# Side-chain substitutions in a minibinder for RecX

The target was the regulatory protein RecX from Hydrocarboniphaga.

Target sequence: MRQRNKPPLETPQARDTALRLLGRREHSARELKSKLRARGLESDDADQVVDGLAEQGWQSDDRYAEMLVRSRIGQGHGPLRIEAEMRMAGIDADVIRATLDAAGEDWDAVARRVWQRHFREPATSMAERQKQYRYLMGRGFDGGTIARVLQHDPEDD

Starting binder: MTEEERRALERALRPAERALKGYPEYESIAEFREAIRTGKVDPSPEARRALIRLLVVLERIARSQ

Computed backbone of the complex, before any changes:
């Protein structure tokens, strides 16, 4: 058992801690509550602190989701992987859908840039094509998107 | 208010004042903060974080009297 010298958080200290975390970046409600509980706050108290911050507009799952989508597109992730990550963060299904729709991303273009960066050349064998397909699937692109990317010959553009 | 609190307030005020310059419809940090709290404006992420950091300092000072 690891020795900790800090006393458990009290409610005024918990609000202070949550605000400092939000001052660094957006957090989902689930993540913020989890961090407060990890510092010893009782679950009901963590809920009350975070719910109060959400009611006041300082915490927002919507803003967290928007930030996450932008960040993961920049990392070359597809929509299936991004959606799964939002779900794991506790974001409501309606918010997940609205966030992805509002992003309005051309997922074929995203997948093509990822492909160009990692493979650069069309597959010359069935085995290589399956390797490229599996790679893009692992990044979170759906089969239709991947098929269109692997059919498209960049030299015909 | 302690000297440490005054220094923390001065450090937090500068970024909040810079953020306010991007929103000339508001004349004070207090007005800008209230507009954000009530949803009248949706500021940039940087401005929001600057105001949150100022809020942390102000609440600490209020608790210590």
């Amino acid at each position: 058992m690891r020795q900790r010298n800090k006393p458990p958080l009290e409610t005024p200290q918990a609000r202070d801690t949550a605000l400092r975390l939000l001052g660094r970046r957006e957090h989902s409600a689930r993540e913020l509550k989890s961090k407060l509980r990890a510092r010893g706050l009782e679950s009901d108290d963590a809920d009350q602190v975070v719910d109060g911050l959400a009611e006041q507009g300082w915490q927002s799952d919507d803003r967290y989701a928007e930030m996450l989508v932008r960040s993961r597109i920049g990392q070359g992730h597809g929509p299936l992987r991004i959606e799964a990550e939002m779900r794991m963060a506790g974001i409501d299904a309606d918010v997940i859908r609205a966030t992805l729709d509002a992003a309005g991303e051309d997922w074929d273009a995203v997948a093509r840039r990822v492909w160009q960066r990692h493979f650069r050349e069309p597959a010359t064998s069935m085995a290589e094509r399956q390797k490229q397909y599996r790679y893009l699937m692992g990044r979170g692109f759906d089969g239709g998107t991947i098929a269109r990317v692997l059919q498209h010959d960049p030299e015909d553009d | 208010m302690t000297e440490e609190e005054r220094r923390a307030l001065e450090r937090a005020l500068r970024p909040a004042e810079r953020a306010l310059k991007g929103y000339p419809e508001y004349e004070s940090i207090a007005e800008f903060r209230e507009a954000i709290r009530t949803g009248k404006v949706d500021p940039s992420p940087e401005a929001r974080r600057a105001l949150i950091r100022l809020l942390v300092v102000l609440e600490r000072i209020a608790r210590s009297q």

Every structure and outcome here came from computational prediction, and none was measured in the laboratory.

## Arg37 to Gln

The first substitution fell in the binder's second helix, where Arg37 only grazed target Gln56. The modelled interaction became much stronger, and this variant became the parent, the design on which further substitutions were made. Gln37 rested against target Trp58, so a shorter, neutral side chain probably fitted better beside that ring.

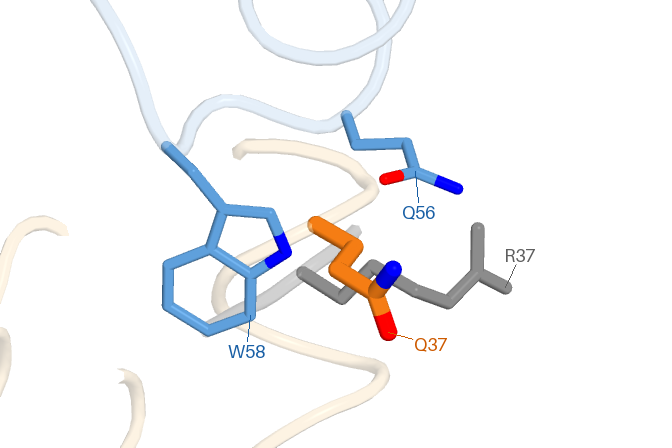
Arg37 to Gln near target Gln56 and Trp58, with the old side chain gray, the new one orange and target residues blue. These views use one predicted model apiece and draw its polar contacts as dashes; the text counts only contacts that most of the models share.

## Glu59 to Asp and Arg63 to Gln

In the binder's third helix, Glu59 formed a salt bridge with target Arg15, while Arg63 formed one with target Asp16 and touched Pro12. Replacing both greatly weakened the modelled interaction, and the parent stayed. The variant could not be placed reliably on RecX. Shortening the acid and neutralizing the base may have disrupted both charge pairs.

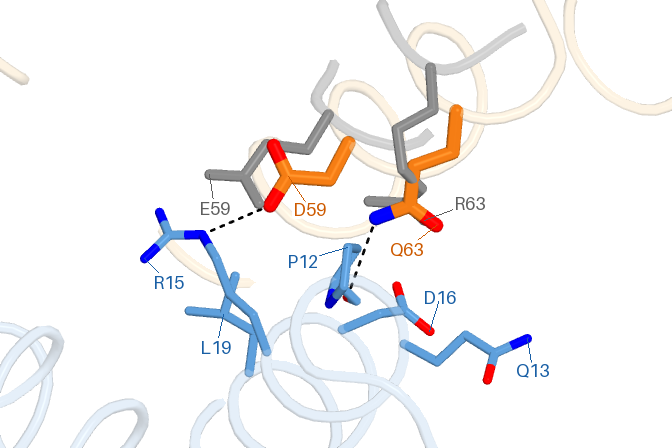
Glu59 to Asp and Arg63 to Gln, with target Pro12, Arg15 and Asp16.

## Gln37 to Arg, Glu59 to Ala and Arg60 to Phe

Binder Gln37 lay against target Trp58, and Glu59 and Arg60 paired with target Arg15 and Asp16, respectively. This variant was dropped, its modelled interaction far weaker. No dependable binding arrangement emerged. Undoing the earlier gain and removing the charged partners could each have contributed.

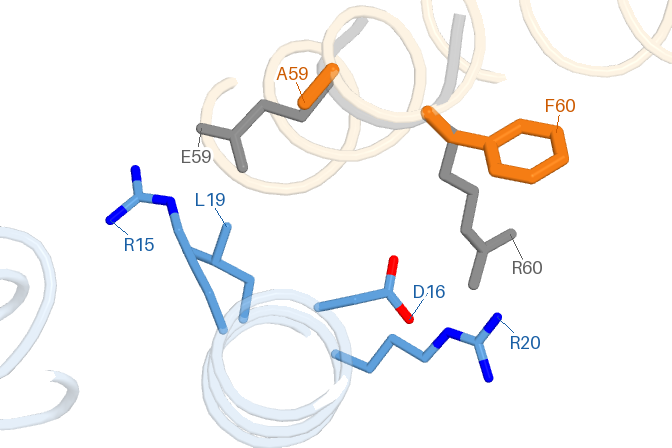
Arg60 to Phe and Glu59 to Ala, overlaid on the parent's pose near target Arg15, Asp16 and Arg20.

## Arg49 to Ile and Arg60 to Gln

On the third helix, Arg49 covered target Gly23, and Arg60 paired with target Asp16 close to the like-charged Arg20. The modelled interaction weakened sharply, so the parent was kept. Gln60 hydrogen-bonded to Arg20, but Ile49 hardly reached Gly23. Binder Ile52 also lost Gly23, and binder Arg48 lost a hydrogen bond to the backbone of target Gly57. The new bond apparently could not repay these losses and the missing salt bridge.

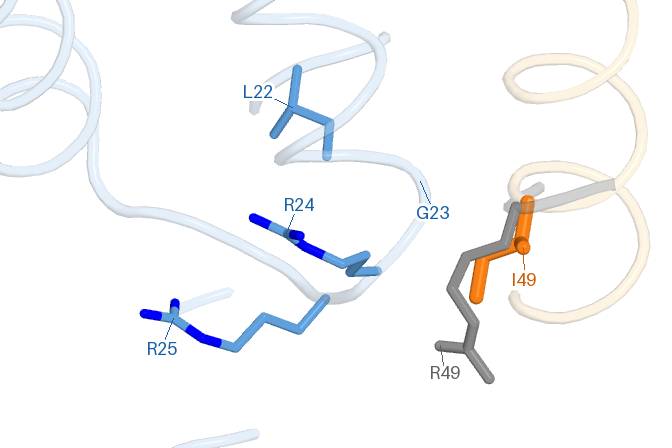
Arg49 to Ile beside target Leu22, Gly23, Arg24 and Arg25.

## Gln37 to Ser, Ile52 to Gly and Arg63 to Met

Ile52, in the third helix, nestled among target Leu19, Leu22, Gly23 and Trp58. Binder Gln37 also met Trp58, and binder Arg63 met target Pro12 and Asp16. A much weaker modelled interaction ruled this variant out, and its position on RecX was uncertain. Glycine probably left a hydrophobic gap and loosened the helix, although the other substitutions may have shared the blame.

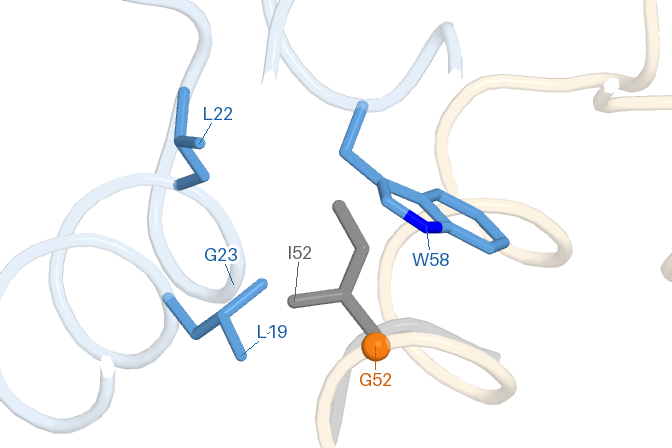
Ile52 to Gly, overlaid on the parent's pose among target Leu19, Leu22, Gly23 and Trp58.

## Ile52 to Met

Here Ile52 changed alone, within the same patch of target Leu19, Leu22, Gly23 and Trp58. The modelled interaction was far weaker, and isoleucine stayed. There was no reliable complex to inspect, but hydrophobicity alone seemed insufficient: the patch may suit a compact, branched side chain better than a long, flexible one.

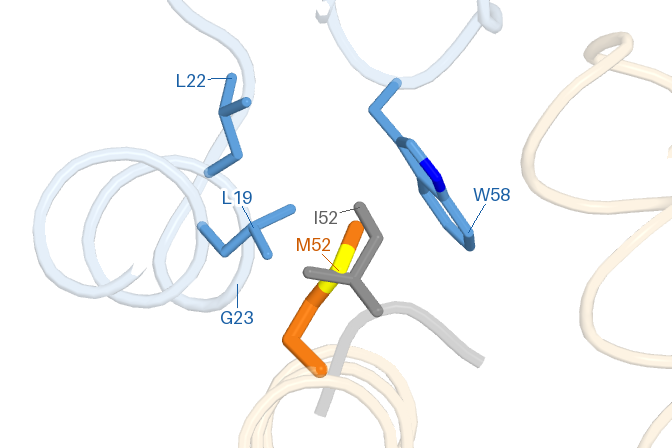
Ile52 to Met among target Leu19, Leu22, Gly23 and Trp58.

## Glu59 to Arg

This substitution reversed the charge of Glu59, which lay along target Arg15 in a salt bridge. It weakened the modelled interaction and was not kept. Arg59 still touched Arg15 and found a salt bridge with target Asp16, but repulsion from Arg15 likely outweighed that gain.

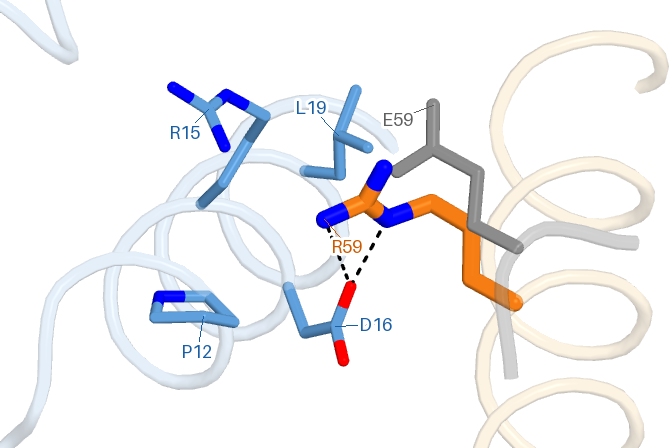
Glu59 to Arg near target Arg15 and Asp16.

## Arg49 to Lys, Arg53 to Lys and Arg63 to Gln

Arg49 and Arg53 of the third helix both touched target Gly23, with Arg53 hydrogen-bonding to its backbone. Binder Arg63 touched target Pro12 and paired with Asp16. The variant lost a great deal of modelled interaction strength and was set aside. It had no trustworthy placement, so the cause remained open: lysine may have imitated arginine poorly, or the charge at position 63 may have been missed.

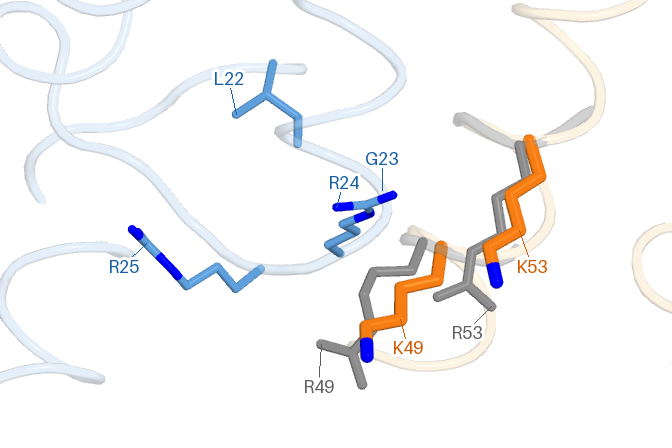
Arg49 to Lys and Arg53 to Lys near target Gly23 and Arg24.

## Glu3 to Pro and Arg33 to Ile

Glu3, early in the first helix, had no lasting target contact, while Arg33 in the second leaned on target Trp58. The modelled interaction grew stronger, making this the new parent. Pro3 stayed clear of RecX and Ile33 only brushed Trp58. Binder Arg48, however, exchanged its hydrogen bond to target Gly57 for a salt bridge with target Glu26, suggesting an indirect benefit.

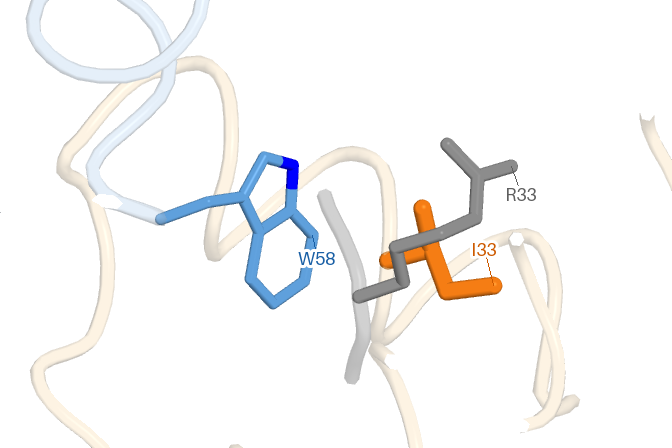
Arg33 to Ile beside target Trp58.

## Phe32 to Met and Asp42 to Glu

Phe32 in the second helix did not steadily touch RecX, and Asp42 in the following loop just reached target Arg63. With both replaced, the modelled interaction was weaker, and the parent remained. The contacts were essentially unchanged and did not explain the result.

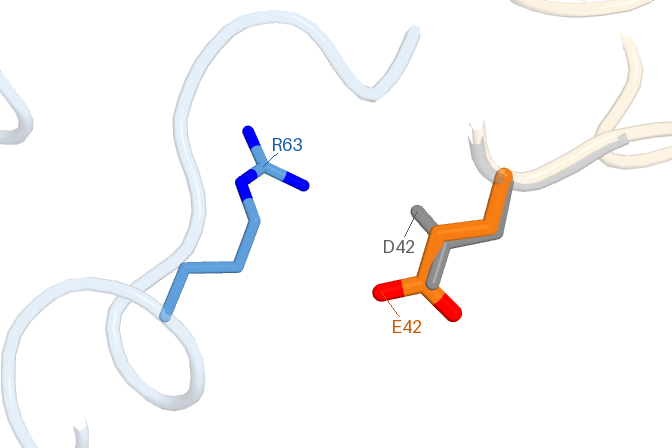
Asp42 to Glu near target Arg63.

## Arg11 to Glu, Lys40 to Glu and Asp42 to Glu

Neither Arg11 in the first helix nor Lys40 in the loop engaged RecX consistently, and Asp42 grazed target Arg63. The modelled interaction came out much weaker, and the variant was discarded. Glu42 had nevertheless gained a salt bridge with target Arg63. The contacts thus gave no explanation, though turning two positive charges negative may have upset the binder's own electrostatics.

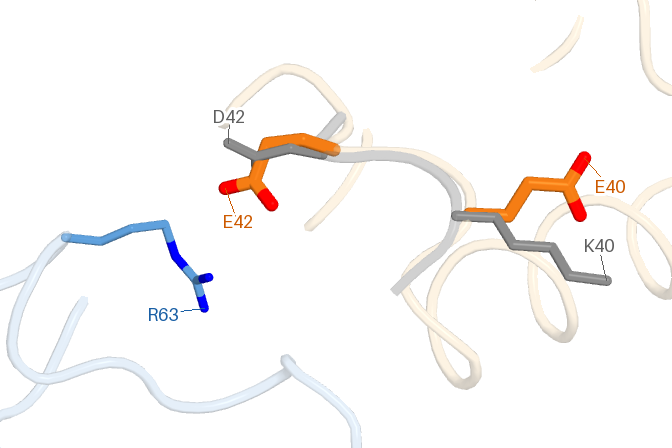
Asp42 to Glu and Lys40 to Glu, with target Arg63.

## Leu13 to Glu, Glu17 to Leu and Glu27 to Arg

Leu13 and Glu17 sat in the first helix and Glu27 in a loop, all without persistent target contacts. Together the substitutions strengthened the modelled interaction, and the variant took over as parent. The new residues made no steady contact either, so the gain was presumably indirect, perhaps through the binder's fold or overall charge.

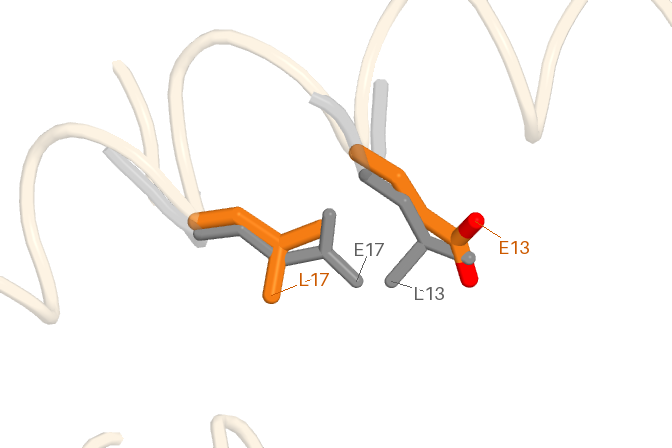
Leu13 to Glu and Glu17 to Leu, with no target residue near enough to show.

## Leu51 to Met

Leu51, on the third helix, rested against target Trp58. The modelled interaction was about the same with methionine, and the parent was retained. Met51 kept the contact, suggesting that this position was less particular about shape than its neighbor, Ile52.

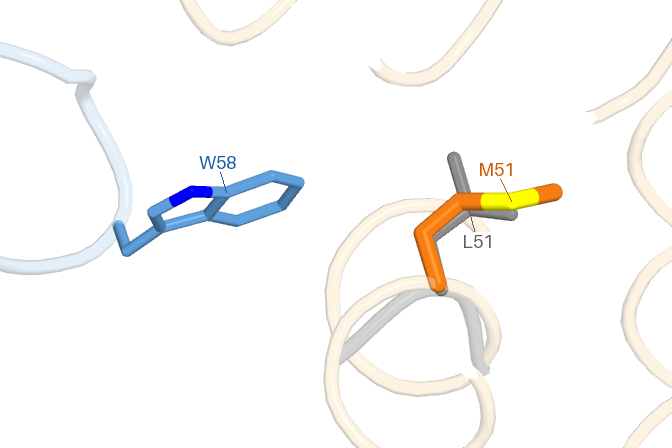
Leu51 to Met beside target Trp58.

## Gln37 to Gly

In this parent, Gln37 lay against both target Gln56 and Trp58. Removing its side chain made the modelled interaction far weaker, so glutamine stayed. Gly37 only skimmed target Glu55 and Gln56. Like the original arginine, it missed Trp58, which supported the value of that contact, although glycine may also have destabilized the helix.

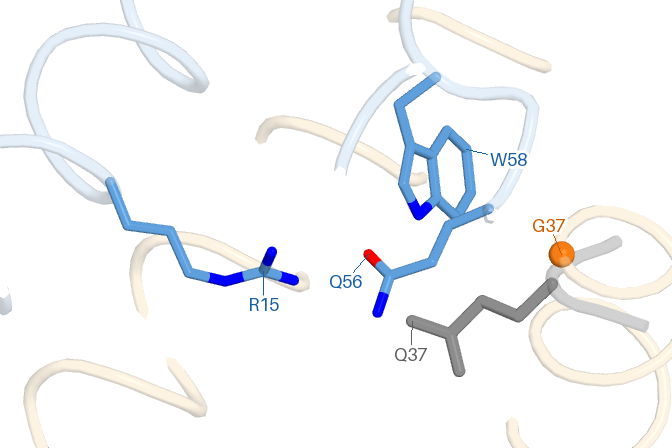
Gln37 to Gly, with target Arg15, Gln56 and Trp58.

## Ile36 to Gly and Arg48 to Met

Ile36 in the second helix and Arg48 in the third both touched target Trp58. Arg48 also paired with target Glu26 and lay against target Arg63. The modelled interaction fell steeply, leaving the parent in place. Met48 kept the packing but lost the salt bridge, and Gly36 merely brushed target Gln56. Binder Ile33 now settled on Trp58, while Glu59 stopped resting against target Arg15. Lost packing and lost charge pairing probably both mattered.

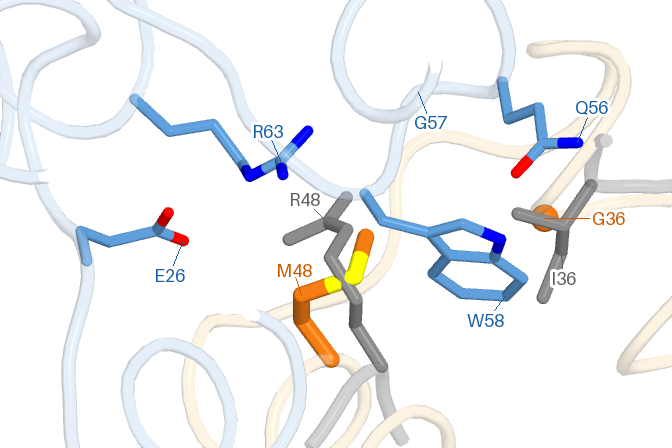
Arg48 to Met and Ile36 to Gly near target Glu26, Gln56, Trp58 and Arg63.

## Arg48 to Phe and Arg60 to Leu

These arginines held salt bridges far apart along the third helix, Arg48 with target Glu26 and Arg60 with target Asp16. The hydrophobic replacements gave a much weaker modelled interaction and were not carried forward. The binder sat differently, with Phe48 against target Glu85 and Met88, and Leu60 against target Leu80 and Met137. The charge pairs may therefore have helped specify where it docked.

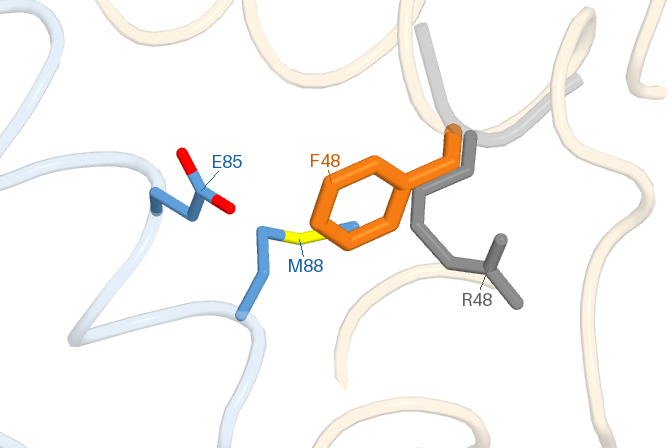
Arg48 to Phe near target Glu85 and Met88, with the parent overlaid on the new pose.

## Pro45 to Ala, Leu51 to Met and Arg53 to Gly

Along the third helix, Pro45 had no regular target contact, Leu51 touched target Trp58, and Arg53 hydrogen-bonded to the backbone of target Gly23. The modelled interaction weakened, and the parent stood. Met51 still met Trp58, while Ala45 and Gly53 had no steady partner. Since Leu51 to Met alone had been neutral, suspicion fell on the other two substitutions.

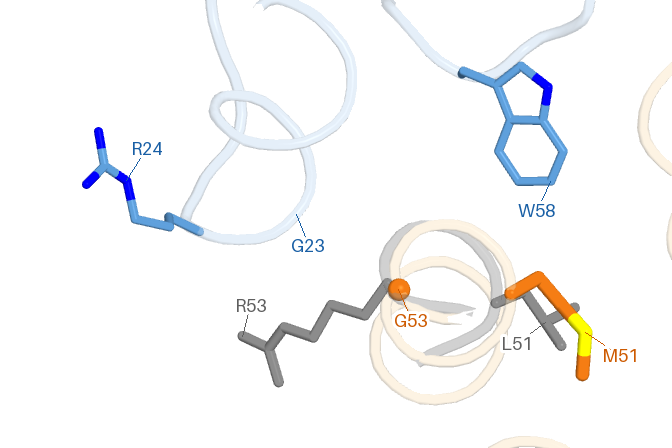
Leu51 to Met and Arg53 to Gly, with target Gly23, Arg24 and Trp58.

## Arg53 to Val

This variant changed only Arg53, which both covered target Gly23 and bonded to its backbone. The result was a weaker modelled interaction, and arginine was kept. Val53 made no lasting target contact. Like glycine, it lacked the reach and the side-chain hydrogen-bond donor, a plausible explanation for both results.

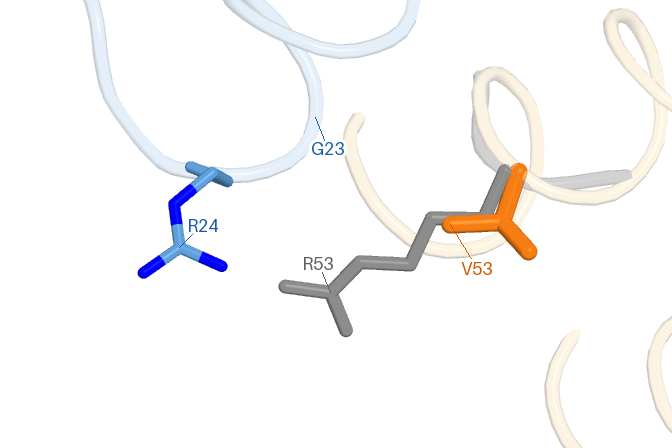
Arg53 to Val near target Gly23 and Arg24.

## The resulting design and what the predictions favored

The best design carried Arg37 to Gln, then Glu3 to Pro and Arg33 to Ile, then Leu13 to Glu, Glu17 to Leu and Glu27 to Arg. Its modelled interaction was far stronger than that of the starting binder, and its interface was predicted with confidence.

Final binder: MTPEERRALERAERPALRALKGYPEYRSIAEFIEAIQTGKVDPSPEARRALIRLLVVLERIARSQ

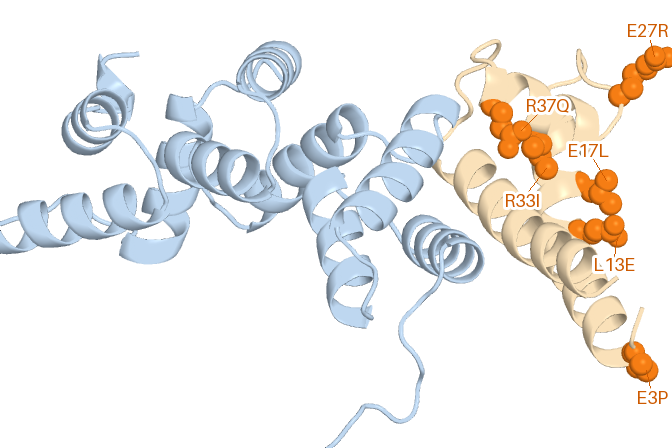
The whole final complex, with the target pale blue, the binder pale orange and side chains that differ from the start as orange spheres.

The predictions favored a largely hydrophobic center around target Leu19 and Trp58. Binder Ile36, Gln37, Leu51, Ile52 and Leu55 surrounded the tryptophan, while Ile52, Leu55 and Val56 covered the leucine. Glutamine was the best residue tried at 37 and isoleucine at 52, whereas 51 accepted leucine or methionine. Leu55 and Val56 were never varied.

Around that center, they favored complementary charges: binder Arg48 for target Glu26, binder Glu59 for target Arg15, and binder Arg60 and Arg63 for target Asp16. Binder Arg49 and Arg53 reached target Gly23, the latter donating a hydrogen bond to its backbone. Of these charged positions, only 53 and 59 were tested alone.

The changes to avoid, by these predictions, were glycine at helical contact positions, a positive charge facing target Arg15, and combinations that stripped away the salt bridges. Adding a salt bridge did not by itself ensure a stronger modelled interaction, and residues away from the interface could shift it too.